Client: The target is a phage tail assembly protein from Comamonas.

Target sequence: MSNKTVENNDNSKSVTLDTPLTLPSGTVITTVIVRKPSAGALRGLALSDLLRLQTDAIQTILPRVTEPMIVKQEVQNLDPADLVQLGTAVSSFLLPKADRADFQSE

Starting minibinder: SLEEMLEELLERLREIVRRSRSRAIRRIAELMYEILEILRDLLRRYGRRDERLRRFIEEVADSYEGHINQMERIVEEEERRARSQ

Predicted starting complex, target first:
């Protein structure tokens, strides 16, 4: 039984936007799934900038981790409160669990 | 102390979750609570021996304090508007 990758949804968080995002197509996005960033998704980004909620870092990573994908051009159309909400959701995945003996190993 | 600051921020976040009528504000506060809880545990376990970790935690706490201040102002405004209905 090797379903652990498919059934492990602990690696995503659902975020309901306070201000739904209307795309140029007319499509309205109201709920966004934020996925746990892979090492590849973090390329070029400092974890400290993400955890500190630096706007530039949040805007850079969001296209890499959102479903539906919020492309870079549309990230700048997000309401600021939703930008912070999404950035905080990303940041919530970035820390190892501290209550284990194996801090650095995860 | 940094540990005292983290405890204060965690309590303020709990109050924001309880008081706010805004879904986004409550969600931000919940997520920040999760992050600060982990940082507090890391500070307790490793903070004496790891100055880089301590300074990192301090920088995050300072950033979050700014957001918490703003969320508290929004909550207070929500409560004022509810009284004047």
């Amino acid at each position: 039984m090797s379903n652990k990758t498919v059934e492990n949804n602990d690696n995503s968080k659902s975020v309901t936007l306070d201000t739904p995002l209307t795309l140029p197509s007319g499509t309205v996005i109201t709920t966004v799934i934020v996925r746990k960033p892979s090492a590849g998704a973090l390329r070029g980004l400092a974890l400290s900038d993400l955890l500190r909620l630096q706007t530039d870092a949040i805007q850079t990573i969001l296209p890499r981790v959102t479903e539906p994908m919020i492309v870079k051009q549309e990230v700048q159309n997000l309401d600021p409160a939703d930008l912070v909400q999404l950035g905080t959701a990303v940041s919530s995945f970035l820390l190892p669990k501290a209550d284990r003996a194996d801090f650095q190993s995860e | 102390s940094l540990e005292e600051m983290l405890e204060e921020l965690l309590e303020r976040l709990r109050e924001i979750v309880r008081r706010s009528r805004s879904r986004a504000i409550r969600r931000i506060a919940e997520l920040m609570y999760e992050i600060l809880e982990i940082l507090r545990d890391l500070l307790r376990r490793y903070g004496r021996r790891d100055e880089r970790l301590r300074r990192f935690i301090e920088e995050v706490a300072d950033s979050y304090e700014g957001h918490i201040n703003q969320m508290e102002r929004i909550v207070e405004e929500e409560e004022r508007r509810a009284r004047s209905q």

Consultant: All structures and outcomes here come from computation, so every statement about binding is a prediction and not a measurement.

Client: What does Y46R in the binder's second helix do?

Consultant: The predicted effect is strongly positive, and this mutant becomes the working design. Y46 only grazes the target's F103, and R46 makes no lasting contact with the target. A flexible, charged side chain may suit this peripheral position better than an aromatic ring, but the contacts do not explain so large a gain.

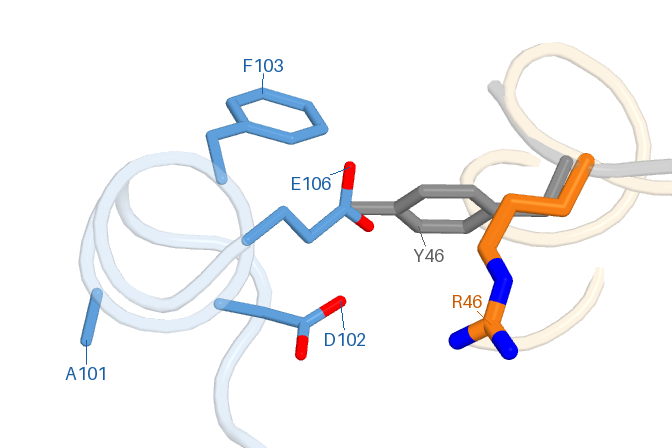
Y46R near target A101, D102, F103 and E106, with the old side chain gray, the new one orange and the target's residues blue. Only one of the repeated predictions is pictured each time, with dashes for its possible hydrogen bonds; the text counts only contacts that most of the models share.

Client: How does R23I, near the start of that helix, fare?

Consultant: It scores far below the working design and is dropped. R23 rests against target T16, whereas I23 finds no stable partner. The short, branched isoleucine probably lacks the reach of arginine.

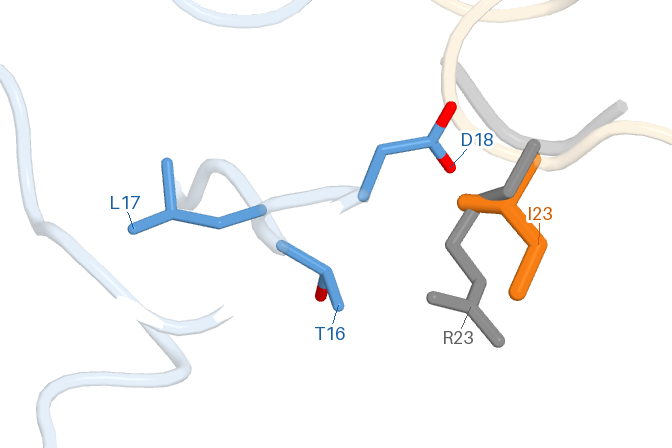
R23I with target T16, L17 and D18.

Client: What about A24F and L42H together, both in the second helix?

Consultant: The predicted effect is strongly negative, so neither is kept. A24 lies against target D18 and forms a backbone hydrogen bond to it. F24 loses that bond while spreading across target D18, A81, D82 and Q85. H42, unlike L42, engages the target, hydrogen bonding to the backbone of P96 and touching A98, which binder R45 now also meets.

Elsewhere, binder R23, R27 and I28 lose their packing against target T16, Q85 and V84, respectively. The bulky ring may wedge that end of the helix away, though neither change is tested alone.

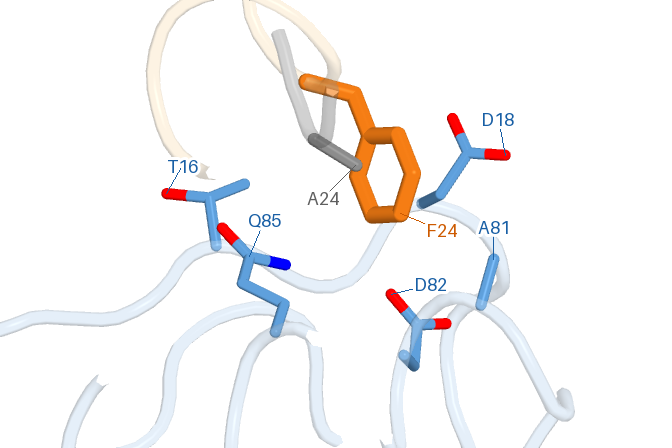
A24F with target T16, D18, A81, D82 and Q85.

Client: And R46H combined with H67W in the third helix?

Consultant: This pair scores far below the working design and is discarded. Binder position 46 has no persistent target contact with either side chain. H67 touches target V84, and W67 adds target L53, but the salt bridge from binder E59 to target R52 disappears. The cost could come from fitting in tryptophan, from giving up the favorable R46, or from both.

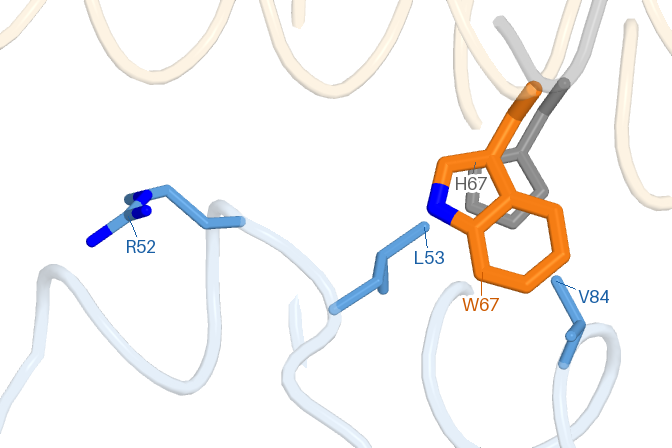
H67W with target R52, L53 and V84.

Client: What happens with L31N, partway along the second helix?

Consultant: The predicted effect is positive, and the change is carried forward. L31 sits against target K13, T88 and A89. N31 gives up A89 but stays against T88 and hydrogen bonds to K13 and T88, while binder M32 also settles onto T88. An amide plausibly suits these polar neighbors, since it offers bonds that a leucine side chain cannot.

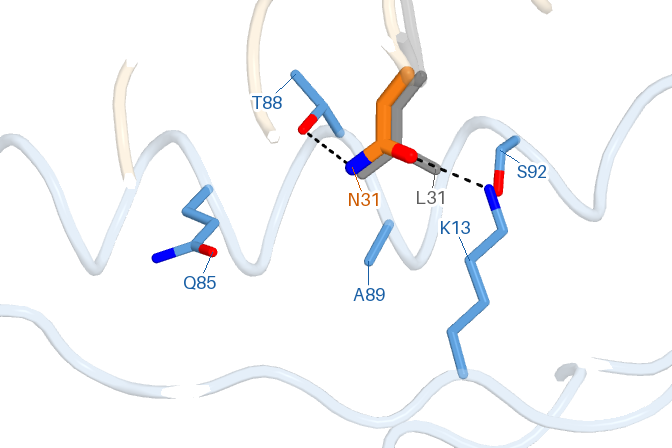
L31N with target K13, Q85, T88, A89 and S92.

Client: What does G66Q in the third helix do?

Consultant: It scores about level with the working design, which keeps glycine. Glutamine generally favors a helix more than glycine does, but neither residue holds a contact with the target here.

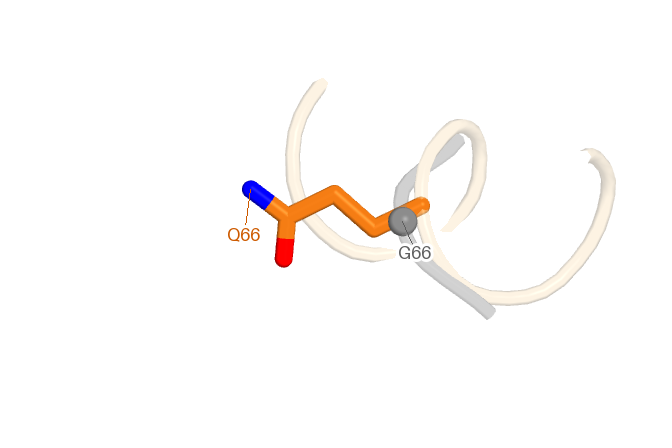
G66Q, with no target residue near enough to draw.

Client: How about S22R, in the loop before the second helix, with S63A in the third?

Consultant: The mutant scores above the working design and replaces it. S22 only brushes target D18, while the longer, positively charged R22 forms a salt bridge with it. A63 still leans on target R52, though without the serine hydroxyl it loses the hydrogen bond to that residue's backbone. The new charge pair is a plausible source of the gain, but the changes arrive together, so neither can take the credit.

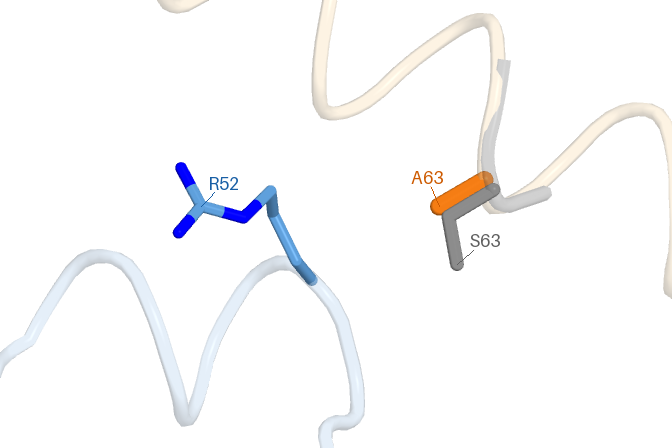
S63A with target R52.

Client: What comes of E37S in the second helix?

Consultant: The predicted effect is neutral, and E37 stays. Neither glutamate nor serine engages the target consistently, which may be why removing the charge matters little.

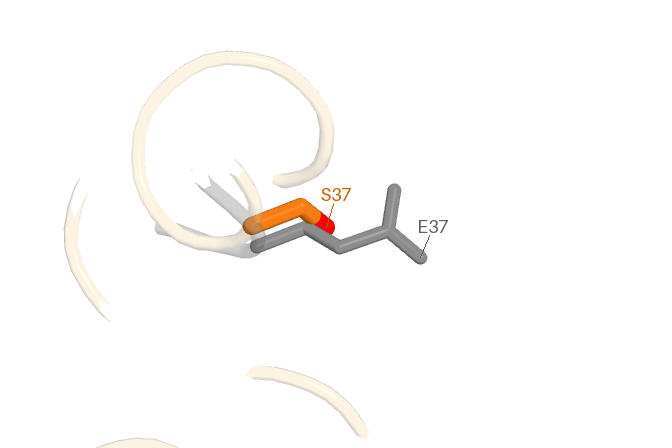
E37S, with no target residue within drawing range.

Client: And D41G, a turn further along?

Consultant: It roughly matches the working design and is not adopted. Binder position 41 lacks a stable target partner before and after. Glycine can loosen a helix, but no clear cost shows in this prediction.

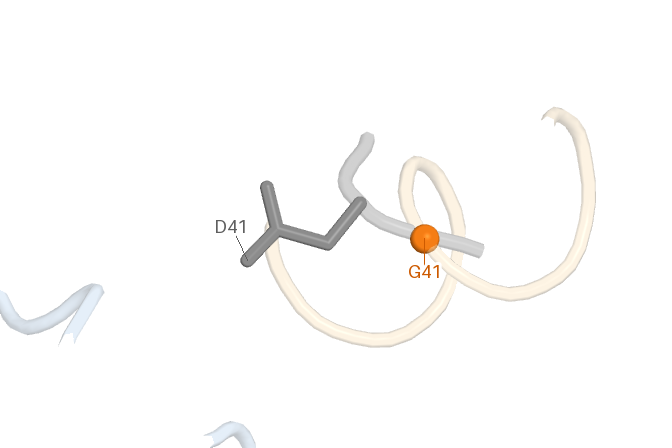
D41G, with no target residue close enough to show.

Client: How does I35Y, in the middle of that helix, fare?

Consultant: Its predicted effect is strongly negative, so I35 remains. The isoleucine fits against target S91 and S92, while tyrosine reaches target L51 and L95 instead. New contacts appear: binder R22 forms a salt bridge with target D79, binder I28 meets target A81, and binder L53 meets target F103.

However, target K13 loses both its hydrogen bond with binder N31 and its salt bridge with binder E34, and binder M32 leaves target T88. The ring seems too large for the space beside the serines and may shift the whole interface.

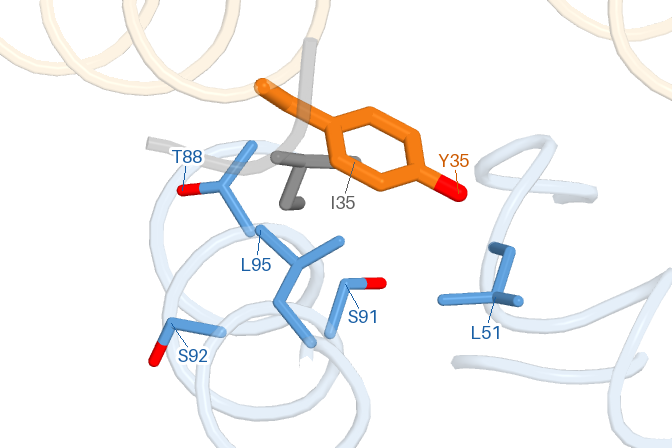
I35Y with target L51, T88, S91, S92 and L95.

Client: What about N31L, which restores the binder's original leucine?

Consultant: It scores about the same as the working design, so N31 is retained. Leucine again lies against target K13, T88 and A89. The asparagine's hydrogen bonds go, as does the contact of binder M32 with target T88, but binder R27 gains a hydrogen bond to the backbone of target S14. That may compensate. Asparagine's earlier advantage does not recur with R22 and A63 present, so it may depend on context.

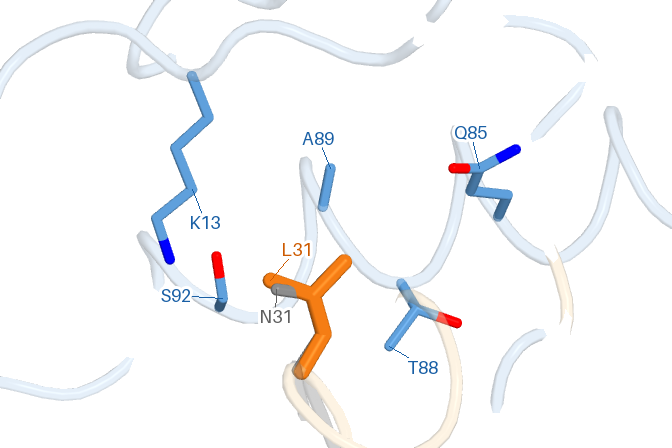
N31L with target K13, Q85, T88, A89 and S92.

Client: What does L42M, late in the second helix, do?

Consultant: The prediction is essentially unchanged, and L42 stays. One hydrophobic side chain replaces another, and neither keeps hold of the target.

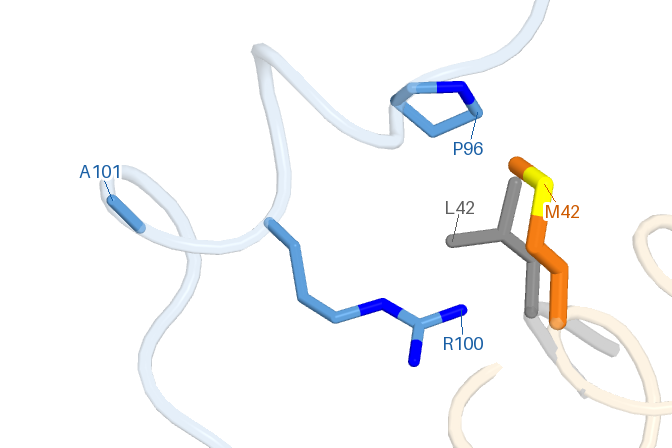
L42M with target P96, R100 and A101.

Client: And G66Q again, now that the binder carries R22 and A63?

Consultant: The predicted effect is again neutral, and the change is left out. Even with A63 a turn away in the third helix, neither G66 nor Q66 finds a lasting target contact.

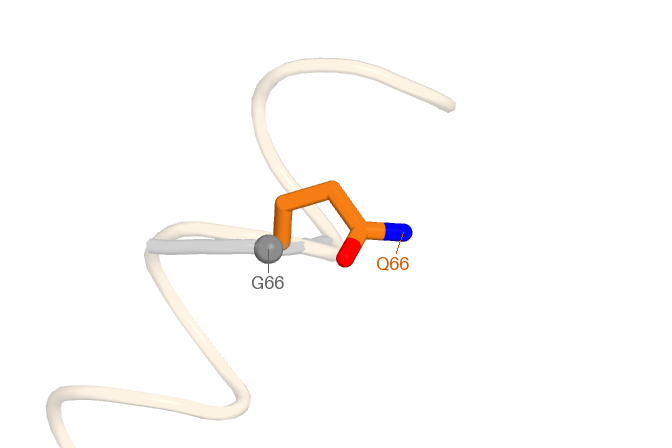
G66Q in this later background, with no target residue near enough to draw.

Client: How about D62E in the same helix?

Consultant: It scores on a par with the working design, which keeps D62. Glutamate carries the same charge on a longer side chain, but like aspartate it makes no regular contact with the target.

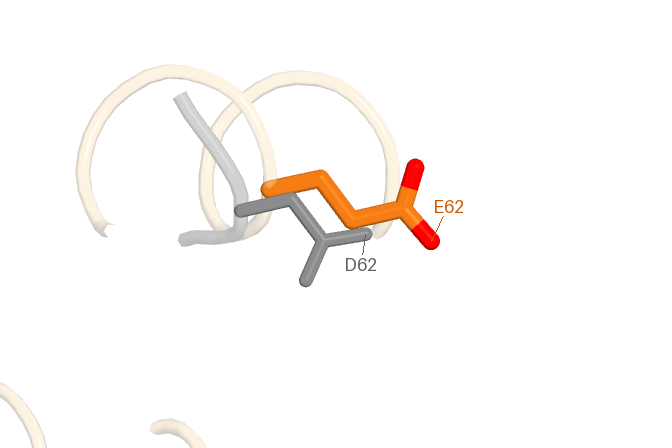
D62E, with no target residue close enough to appear.

Client: What happens with R45H, toward the end of the second helix?

Consultant: There is no clear predicted effect, so R45 stays. In the starting design it hydrogen bonds to the backbone of target A98 and R100, but in the working design it only skims target D99 and R100. H45 has no stable contact, and there is apparently little left to lose.

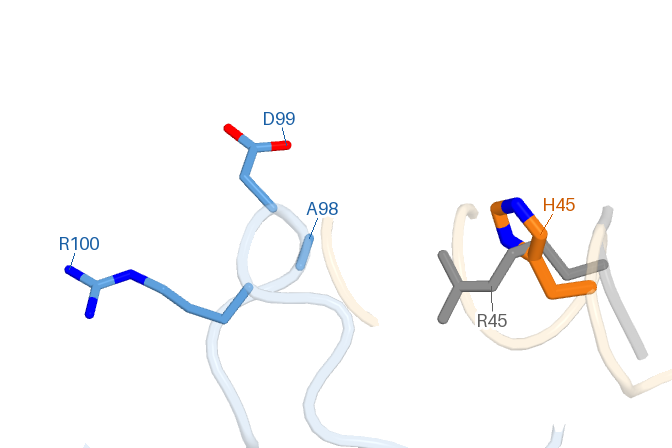
R45H with target A98, D99 and R100.

Client: And F56M in the third helix?

Consultant: The mutant comes out about even with the working design and is not taken up. F56 presses against target S48 and L51, while M56 only just reaches them. The tolerance for looser packing suggests that the aromatic ring is not essential here.

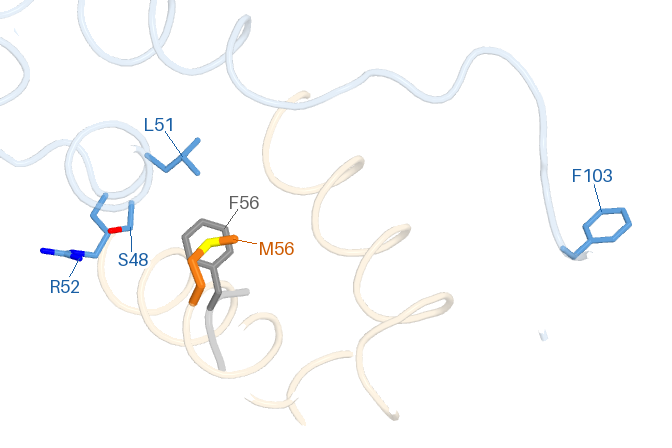
F56M with target S48, L51, R52 and F103.

Client: What does I28Q in the second helix do?

Consultant: It scores far below the working design and is rejected. I28 nestles against target V84 and Q85, whereas Q28 keeps only V84. A branched hydrophobic side chain probably covers the valine and the nonpolar stem of Q85 well, while a polar amide is costly to bury without a hydrogen bond partner.

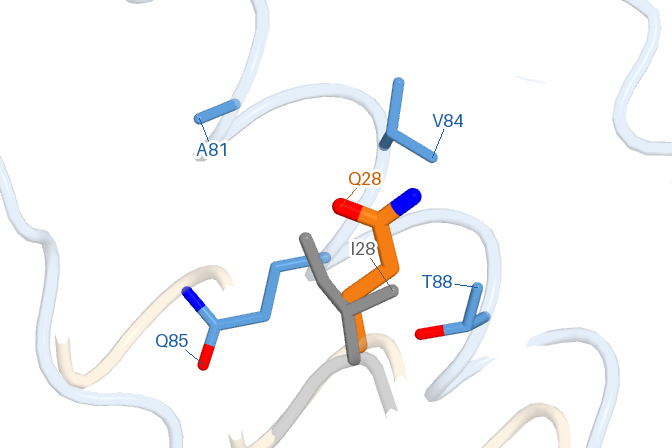
I28Q with target A81, V84, Q85 and T88.

Client: Which design comes out best overall?

Consultant: The one carrying S22R, L31N, Y46R and S63A. It scores far above the starting design, and its interface is predicted with confidence.

Final sequence: SLEEMLEELLERLREIVRRSRRRAIRRIAENMYEILEILRDLLRRRGRRDERLRRFIEEVADAYEGHINQMERIVEEEERRARSQ

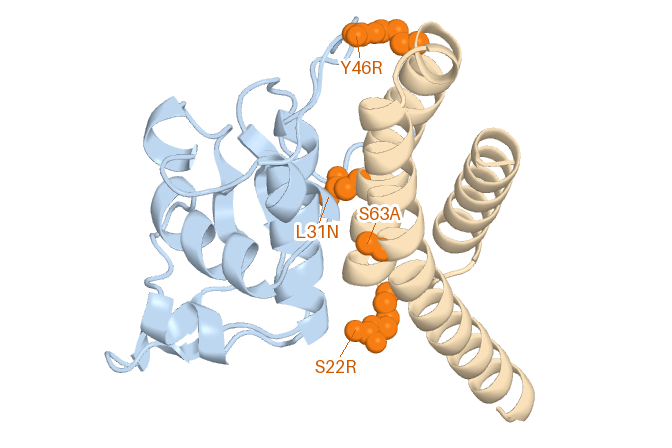
The final complex, with the target pale blue, the binder pale orange and the side chains that differ from the start as orange spheres.

Client: So what does this target want from a binder?

Consultant: The predictions favor a second helix with compact hydrophobic side chains at binder positions 28 and 35, where I28 meets target V84 and Q85, and I35 meets target S91 and S92. They also favor a long side chain such as R23 against target T16, and arginine at binder position 46, for reasons the contacts leave open. Position 31 accepts asparagine or leucine beside target K13 and T88, with asparagine ahead in only one comparison. Binder R22, paired with target D18, and A63, against target R52, are favored as a combination.

In the modelled interface, binder E34 also forms salt bridges with target K13 and K97, binder I38 and L39 cover target L95, and binder Y64 engages target L51 and L53, though no mutant tests these positions. The single changes at binder positions 37, 41, 42, 45, 56, 62 and 66 make little difference.

The predictions argue against isoleucine at 23, polar glutamine at 28 and bulky tyrosine at 35, and against the pairs A24F with L42H and R46H with H67W. Each mutant that introduces a larger aromatic ring gains new contacts, loses established ones and scores far lower, so the predictions favor preserving the existing fit over adding bulk.